# Fitting a helical minibinder to the sheet of an NTF2 family protein

A β-sheet poses an awkward chemical problem for a binder. Most of its backbone polar groups are already paired, so a partner has to match the shape of its side chains while satisfying any polar atoms it takes out of water. Here the sheet belonged to a nuclear transport factor 2 (NTF2) family protein from Nonomuraea typhae, and the partner was a 63-residue minibinder that met it with two helices and their connecting loop.

Target sequence: MDPEAVTRRLYDALAAGDLEAYRALIAEDVVFHVDGTSIVAGTHRGIDAVVRLGTLVLGETGGTFRTDLRSVLANDSHAVVLHHWTAERRGRRIAMDNVNVYRFENGLVAERWEVIADQEEHDAFWAG

Starting binder: MSEEEERRALREKALRVAVAYVEDSGAPLTSETYEVLKEIFEFVEEGLDVDPDEIVERIERKR

Predicted starting complex, target first:
Amino acid sequence: MDPEAVTRRLYDALAAGDLEAYRALIAEDVVFHVDGTSIVAGTHRGIDAVVRLGTLVLGETGGTFRTDLRSVLANDSHAVVLHHWTAERRGRRIAMDNVNVYRFENGLVAERWEVIADQEEHDAFWAG
Amino acid sequence: MSEEEERRALREKALRVAVAYVEDSGAPLTSETYEVLKEIFEFVEEGLDVDPDEIVERIERKR
Repeated sequence: MDPEAVTRRLYDALAAGDLEAYRALIAEDVVFHVDGTSIVAGTHRGIDAVVRLGTLVLGETGGTFRTDLRSVLANDSHAVVLHHWTAERRGRRIAMDNVNVYRFENGLVAERWEVIADQEEHDAFWAG
Repeated sequence: MSEEEERRALREKALRVAVAYVEDSGAPLTSETYEVLKEIFEFVEEGLDVDPDEIVERIERKR
């Protein structure tokens, strides 16, 4: 399955809250990079850490997390994604655009860099 | 080069520039980084009649 197809399936899984489908698209030695100072920030290494991050996002937002995949550019090794997401947490609501960059190995997500439209708002929303 | 081939080349070049901004960086990815990347998407997605070299040059200048 090519990187564009994997990327679209990844976002379908996230939108459905289907962590098993999500896990299946990701390499065992994956790395996710999230900037900032919040509870989601850091370098998340390995499939278990990345799935824990997904679980944290879904759990902390109480089933309110929504994402809309706006655009995908992809080749044989990388994808660049524009998506808009919304969520509610601890009485706050956020609407945010991200550009995420994905690197693939053997048809699986191997690395992701999250590029966030407003880091200050993101840090405030995901504050500990 | 056909129009279809030119659009494909533009998308590939935009992808490579975006990847280079992110993968080669040793610094935090900022809101300014986001704005540059979003601009790439807007030109490519809307199919605007824009010189690909000008898009790349402007993106690299903001870095």

All structures and binding outcomes were computed rather than measured. Each trial was built on and compared with the template, the best design up to that point.

## The connecting loop and its flanking helices

Variant L29M+T33I behaved as a compromised binder in the prediction. In the binder's loop, L29 had rested against target W113 and V115 while its backbone hydrogen-bonded to target D35. M29 kept the bond and V115 but lost W113. On helix 2, binder T33 had packed against target V115, which I33 only grazed. Either loss could have mattered, and both mutations were dropped.

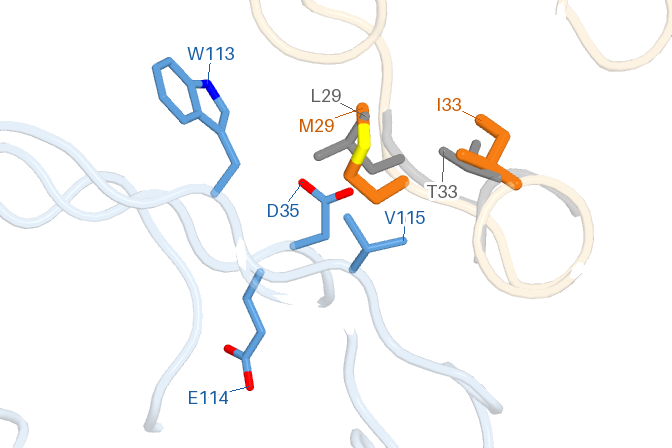
L29M+T33I near target D35, W113 and V115, with old side chains in gray, new ones in orange and target residues in blue. These views use one predicted model apiece and draw its polar contacts as dashes; some don't hold up in repeat predictions, and the text doesn't count them.

Trial 2 evaluated L15A, and this binder was predicted to bind more strongly than the template. On helix 1, L15 had spread across target L73, A74, N75, A79 and V80, whereas alanine reached only L73 and A74. Binder V44 gained a contact with target L73, binder V22 drew away from target V101, and hydrogen bonds from binder E12 and E23 to target N75 and H78 disappeared. The contacts alone did not explain the gain, though a smaller side chain may have let the helices settle more comfortably. L15A was carried forward.

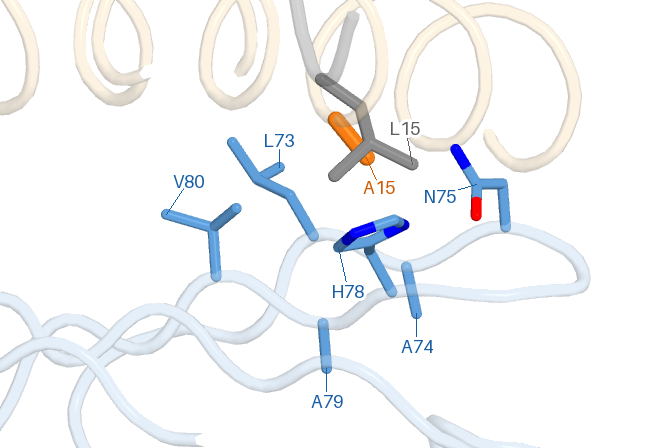
L15A beside target L73, A74, N75 and V80.

The takeaway for L29V was that predicted binding deteriorated sharply. Valine preserved the backbone bond to target D35 and the contact with V115 but no longer reached W113. Binder E23 regained its bond to target H78 without rescuing the design. A short, β-branched side chain probably covered this hydrophobic patch poorly, and L29 stayed.

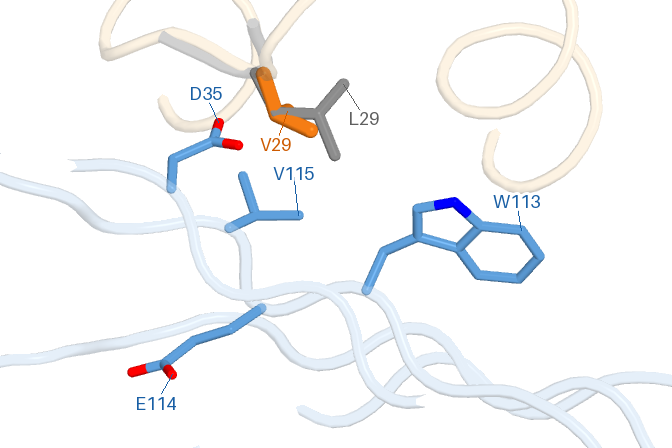
L29V beside target D35, W113 and V115.

In the next binder, V19G+L29Y did not appreciably alter predicted binding. On helix 1, glycine gave up the packing of V19 against target H78. Y29 held target D35 and V115 but not W113, while binder V22 picked up target V101 and V115, and binder E12 gained a backbone hydrogen bond with target N75. Losing W113 was therefore tolerable in this setting, perhaps because the larger ring or the new contacts compensated. Neither mutation was kept.

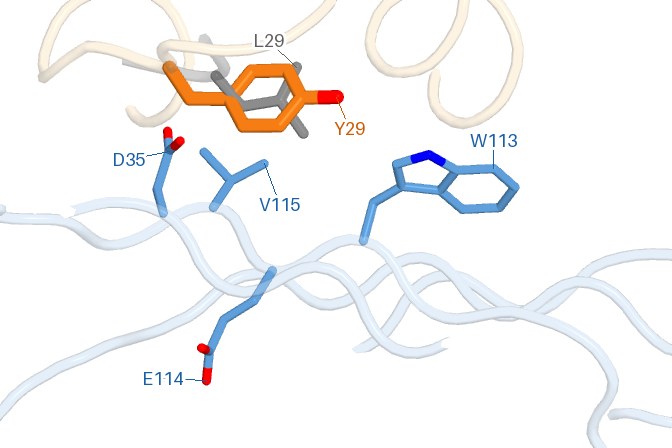
L29Y beside target D35, W113 and V115.

Variant S31V was modelled as a poorer binder. On helix 2, S31 had hydrogen-bonded to the backbone of target A117. Valine has no hydroxyl and only brushed target I116 and A117, so it seemed to sacrifice a polar interaction for almost no packing. Serine was retained.

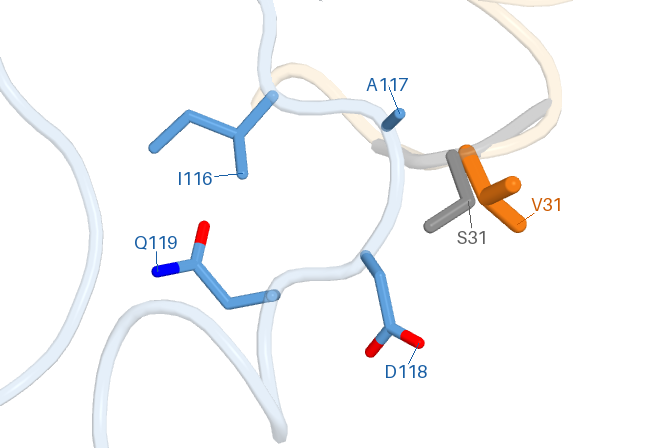
S31V beside target I116 and A117.

Trial 6 evaluated V22M+L29F, which was computed to bind more strongly than the template. On helix 1, V22 had scarcely reached target V101, but the longer methionine lay against both V101 and W113. Binder F29 matched leucine's contacts with target W113 and V115 and kept the backbone bond to D35. Fuller coverage of this nonpolar patch was a plausible explanation, although neither mutation was tested alone. Both entered the template.

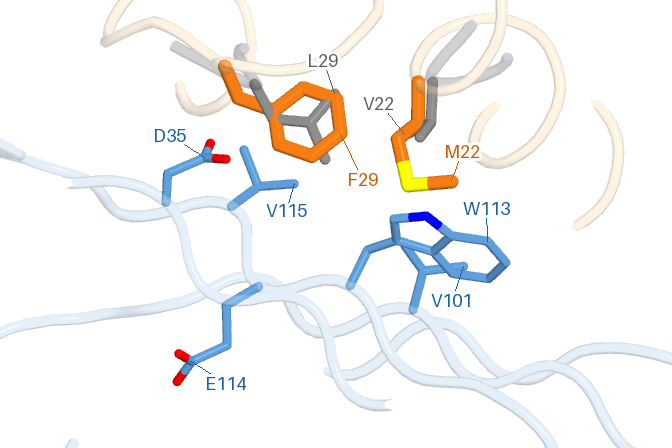
V22M+L29F beside target D35, V101, W113 and V115.

## The helix faces against the sheet

For F41Q, the takeaway was that predicted binding held steady. On helix 2, F41 had covered target S71, V72, L73, V80, V81, L82 and V99. Glutamine still packed against L73, V80 and L82, and it hydrogen-bonded to the backbones of S71 and V80 and to the S71 side chain. Elsewhere, binder K38 met target L82 and binder E45 bonded to target S71, while binder E12 approached the like-charged target D76. New polar bonds apparently offset the lost packing, but the template kept F41.

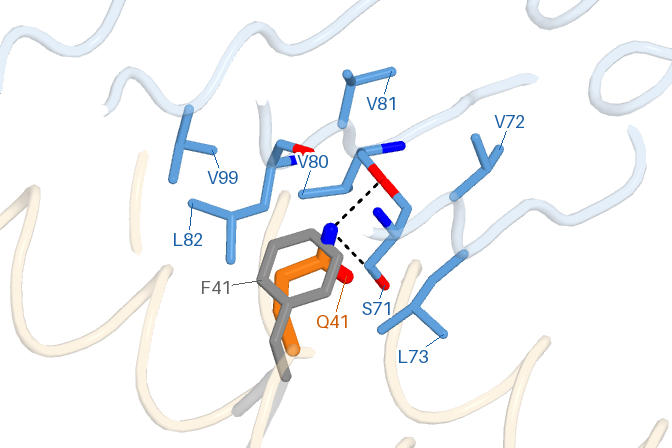
F41Q among target S71, L73, V80 and L82.

In this binder, A15K greatly reduced predicted binding. A15 had sat against target L73 and A74, and the lysine variant could not be placed reliably, so its contacts were unknown. Since alanine had also outperformed leucine, the likely reading was a tight space ill suited to a long side chain, especially a charged one. A15 stayed.

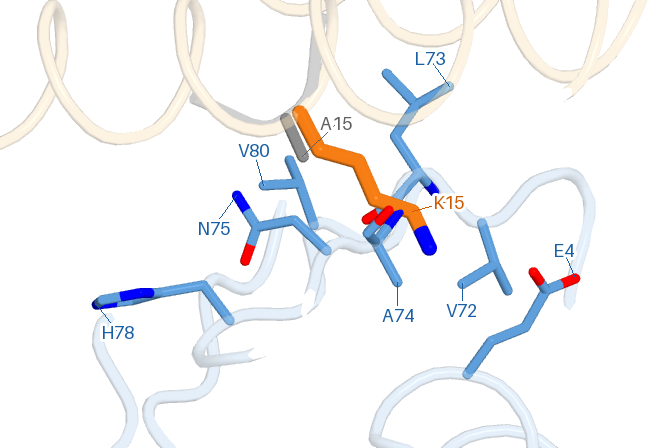
A15K overlaid on the template's pose, near target L73, A74 and N75.

Variant K38Y+I40F behaved in the model as a binder equivalent to the template. On helix 2, K38 had only skimmed target D97 and V99, and tyrosine leaned on target L82 instead. Binder position 40 hardly reached target L73 as either isoleucine or phenylalanine. The rings seemed too peripheral to add much, and neither was adopted.

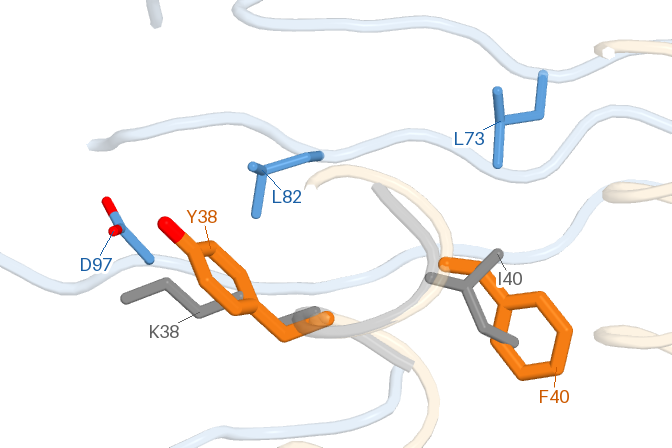
K38Y+I40F near target L73, L82 and D97.

Trial 10 evaluated M22R, and this binder was expected to bind far more weakly than the template. Methionine had packed against target V101 and W113, while the arginine variant gave no trustworthy arrangement of the complex. The cost of pressing a charge onto that nonpolar patch was a possible cause, as was repulsion from nearby target R103. M22 remained.

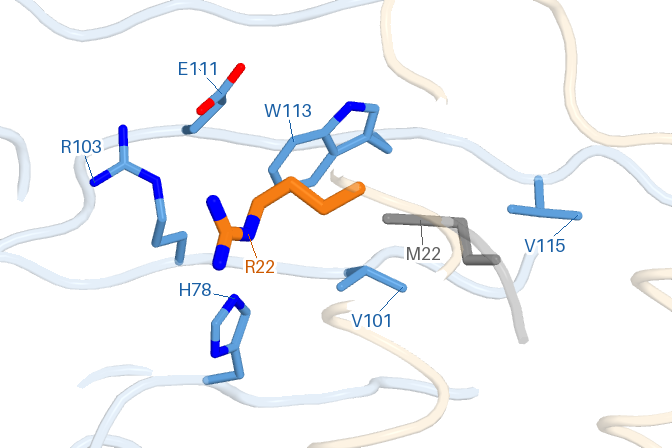
M22R overlaid on the template's pose, near target V101, R103 and W113.

The takeaway for E45F was that computed binding stayed level. In the template, E45 on helix 2 had no persistent contact with the target. Phenylalanine reached target S71 and L73, but this extra packing at the rim brought no evident benefit and was not carried forward.

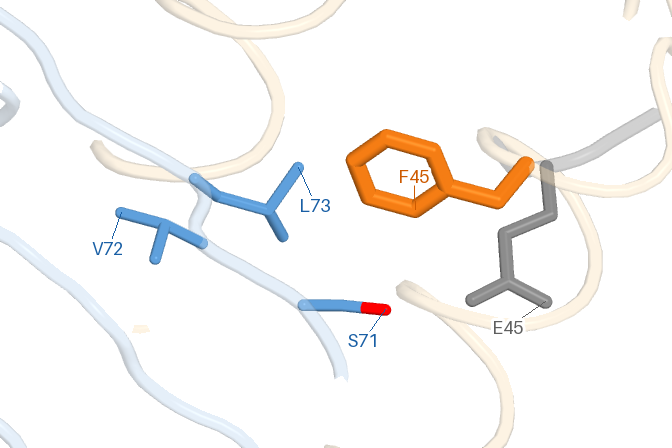
E45F beside target S71, V72 and L73.

At the same position, E45M left predicted binding essentially unaltered. Methionine made only a glancing contact with target S71. With acidic, aromatic and flexible nonpolar side chains all faring alike, binder position 45 appeared to contribute little, and glutamate stayed.

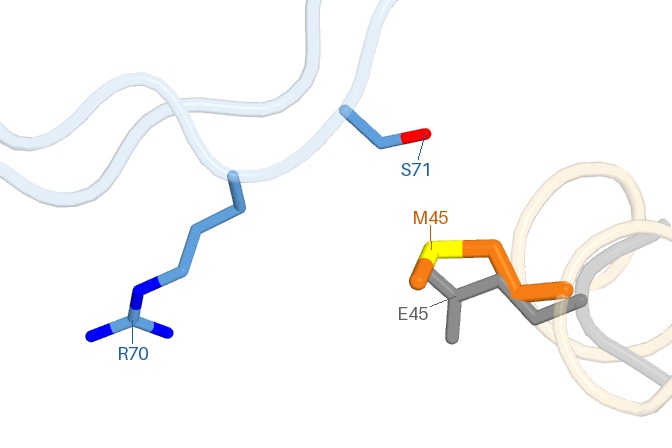
E45M beside target R70 and S71.

Variant L37W behaved as a severely compromised binder in the prediction. On helix 2, L37 had fitted against target V99 and V115, whereas tryptophan touched V80 and V99. Across on helix 1, binder A18 lost target V80 and binder M22 lost target V101. Binder F29 gained target V101, and binder Y34 bonded to the backbone of target D97, but these did not make up the difference. The bulky indole probably crowded helix 1 out of its packing, and L37 was retained.

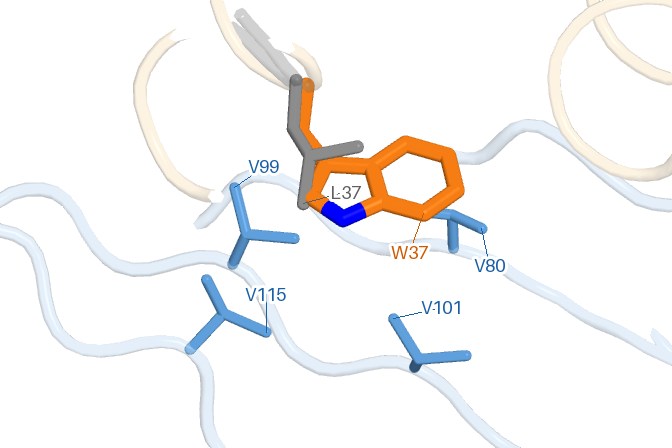
L37W among target V80, V99, V101 and V115.

## The loop and the aromatic residues of helix 2

Trial 14 evaluated P28K, which was predicted to bind more strongly than the template. Both proline and lysine at this loop position only grazed target D35, and the one new contact was between binder K38 and target L82. The contacts offered little explanation. A freer loop backbone or long-range attraction to the acidic D35 might have helped, though no salt bridge appeared. P28K joined the template.

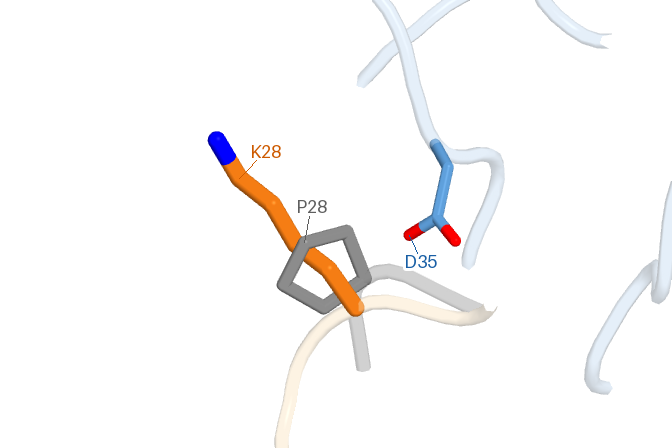
P28K near target D35.

For Y34F, the takeaway was that modelled binding held steady. Phenylalanine kept the ring's contacts with target D97, N98, V99, I116 and A117 and added V115. Binder K38 traded its packing against target L82 for a salt bridge with target D97. The hydroxyl seemed dispensable, but removing it brought no advantage, so Y34 stayed.

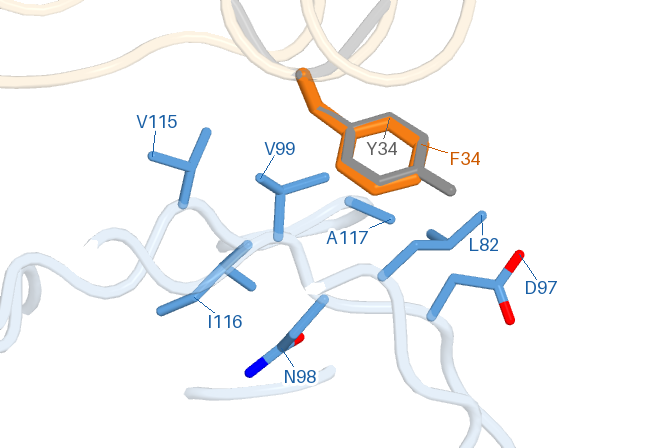
Y34F among target D97, N98, V99, I116 and A117.

In this binder, F41A sharply reduced predicted binding. The ring's broad contact with target S71, L73, V80, V81, L82 and V99 shrank to packing against L82 and a backbone hydrogen bond with S71. Binder A14 also lost target L73, although binder R11 bonded to the backbone of target V72 and binder E45 touched target S71. Unlike glutamine, alanine presumably could neither fill the space nor offer side-chain hydrogen bonds in exchange. F41 was kept.

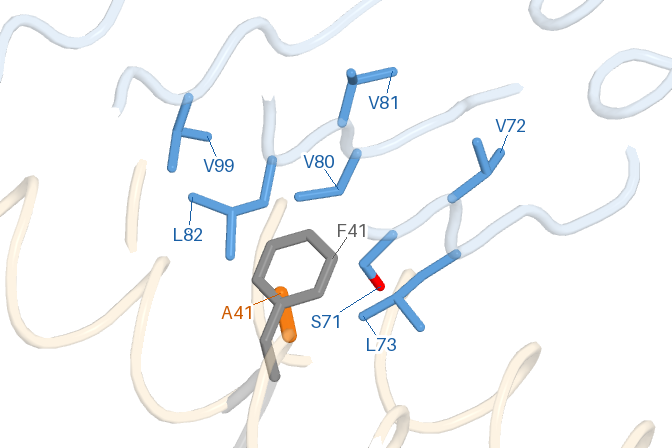
F41A among target S71, L73, V80, L82 and V99.

## The whole interface

The best design carried L15A+V22M+P28K+L29F. It had a confidently modelled interface and was predicted to bind far better than the starting binder.

Final binder: MSEEEERRALREKAARVAVAYMEDSGAKFTSETYEVLKEIFEFVEEGLDVDPDEIVERIERKR

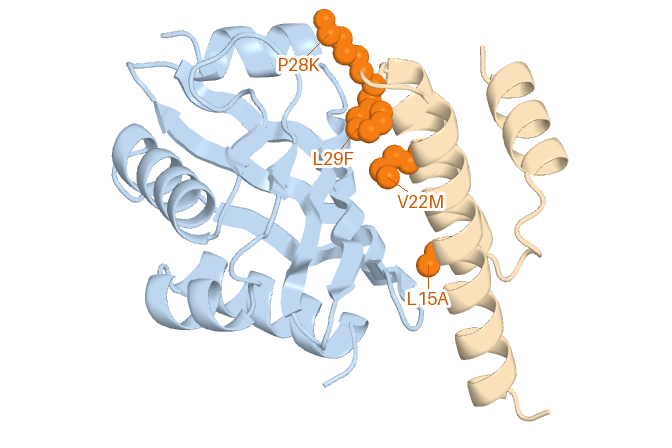
The final complex, with the target in pale blue, the binder in pale orange and the side chains changed from the start as orange spheres.

The predictions favored a largely nonpolar binder face sized closely to the sheet. On helix 1, that meant a small residue at position 15 against target L73 and A74. Methionine at binder position 22, paired with phenylalanine at 29, covered target V101, W113 and V115, while the loop backbone bonded to target D35. Lysine was preferred to proline at binder position 28, for uncertain reasons.

On helix 2, the predictions favored a hydrogen-bonding serine over valine at 31 and leucine over tryptophan at 37. Either tyrosine or phenylalanine served at 34. Position 41 called for a side chain long enough to engage the strands, through phenylalanine's packing or glutamine's mix of packing and hydrogen bonds. Binder positions 38, 40 and 45 tolerated the replacements tried without gaining from them.

The changes to avoid, by these predictions, were above all long, positively charged side chains at binder positions 15 and 22, valine at 29, excess bulk at 37 and truncation at 41. Fit appeared to matter more than simply adding contacts.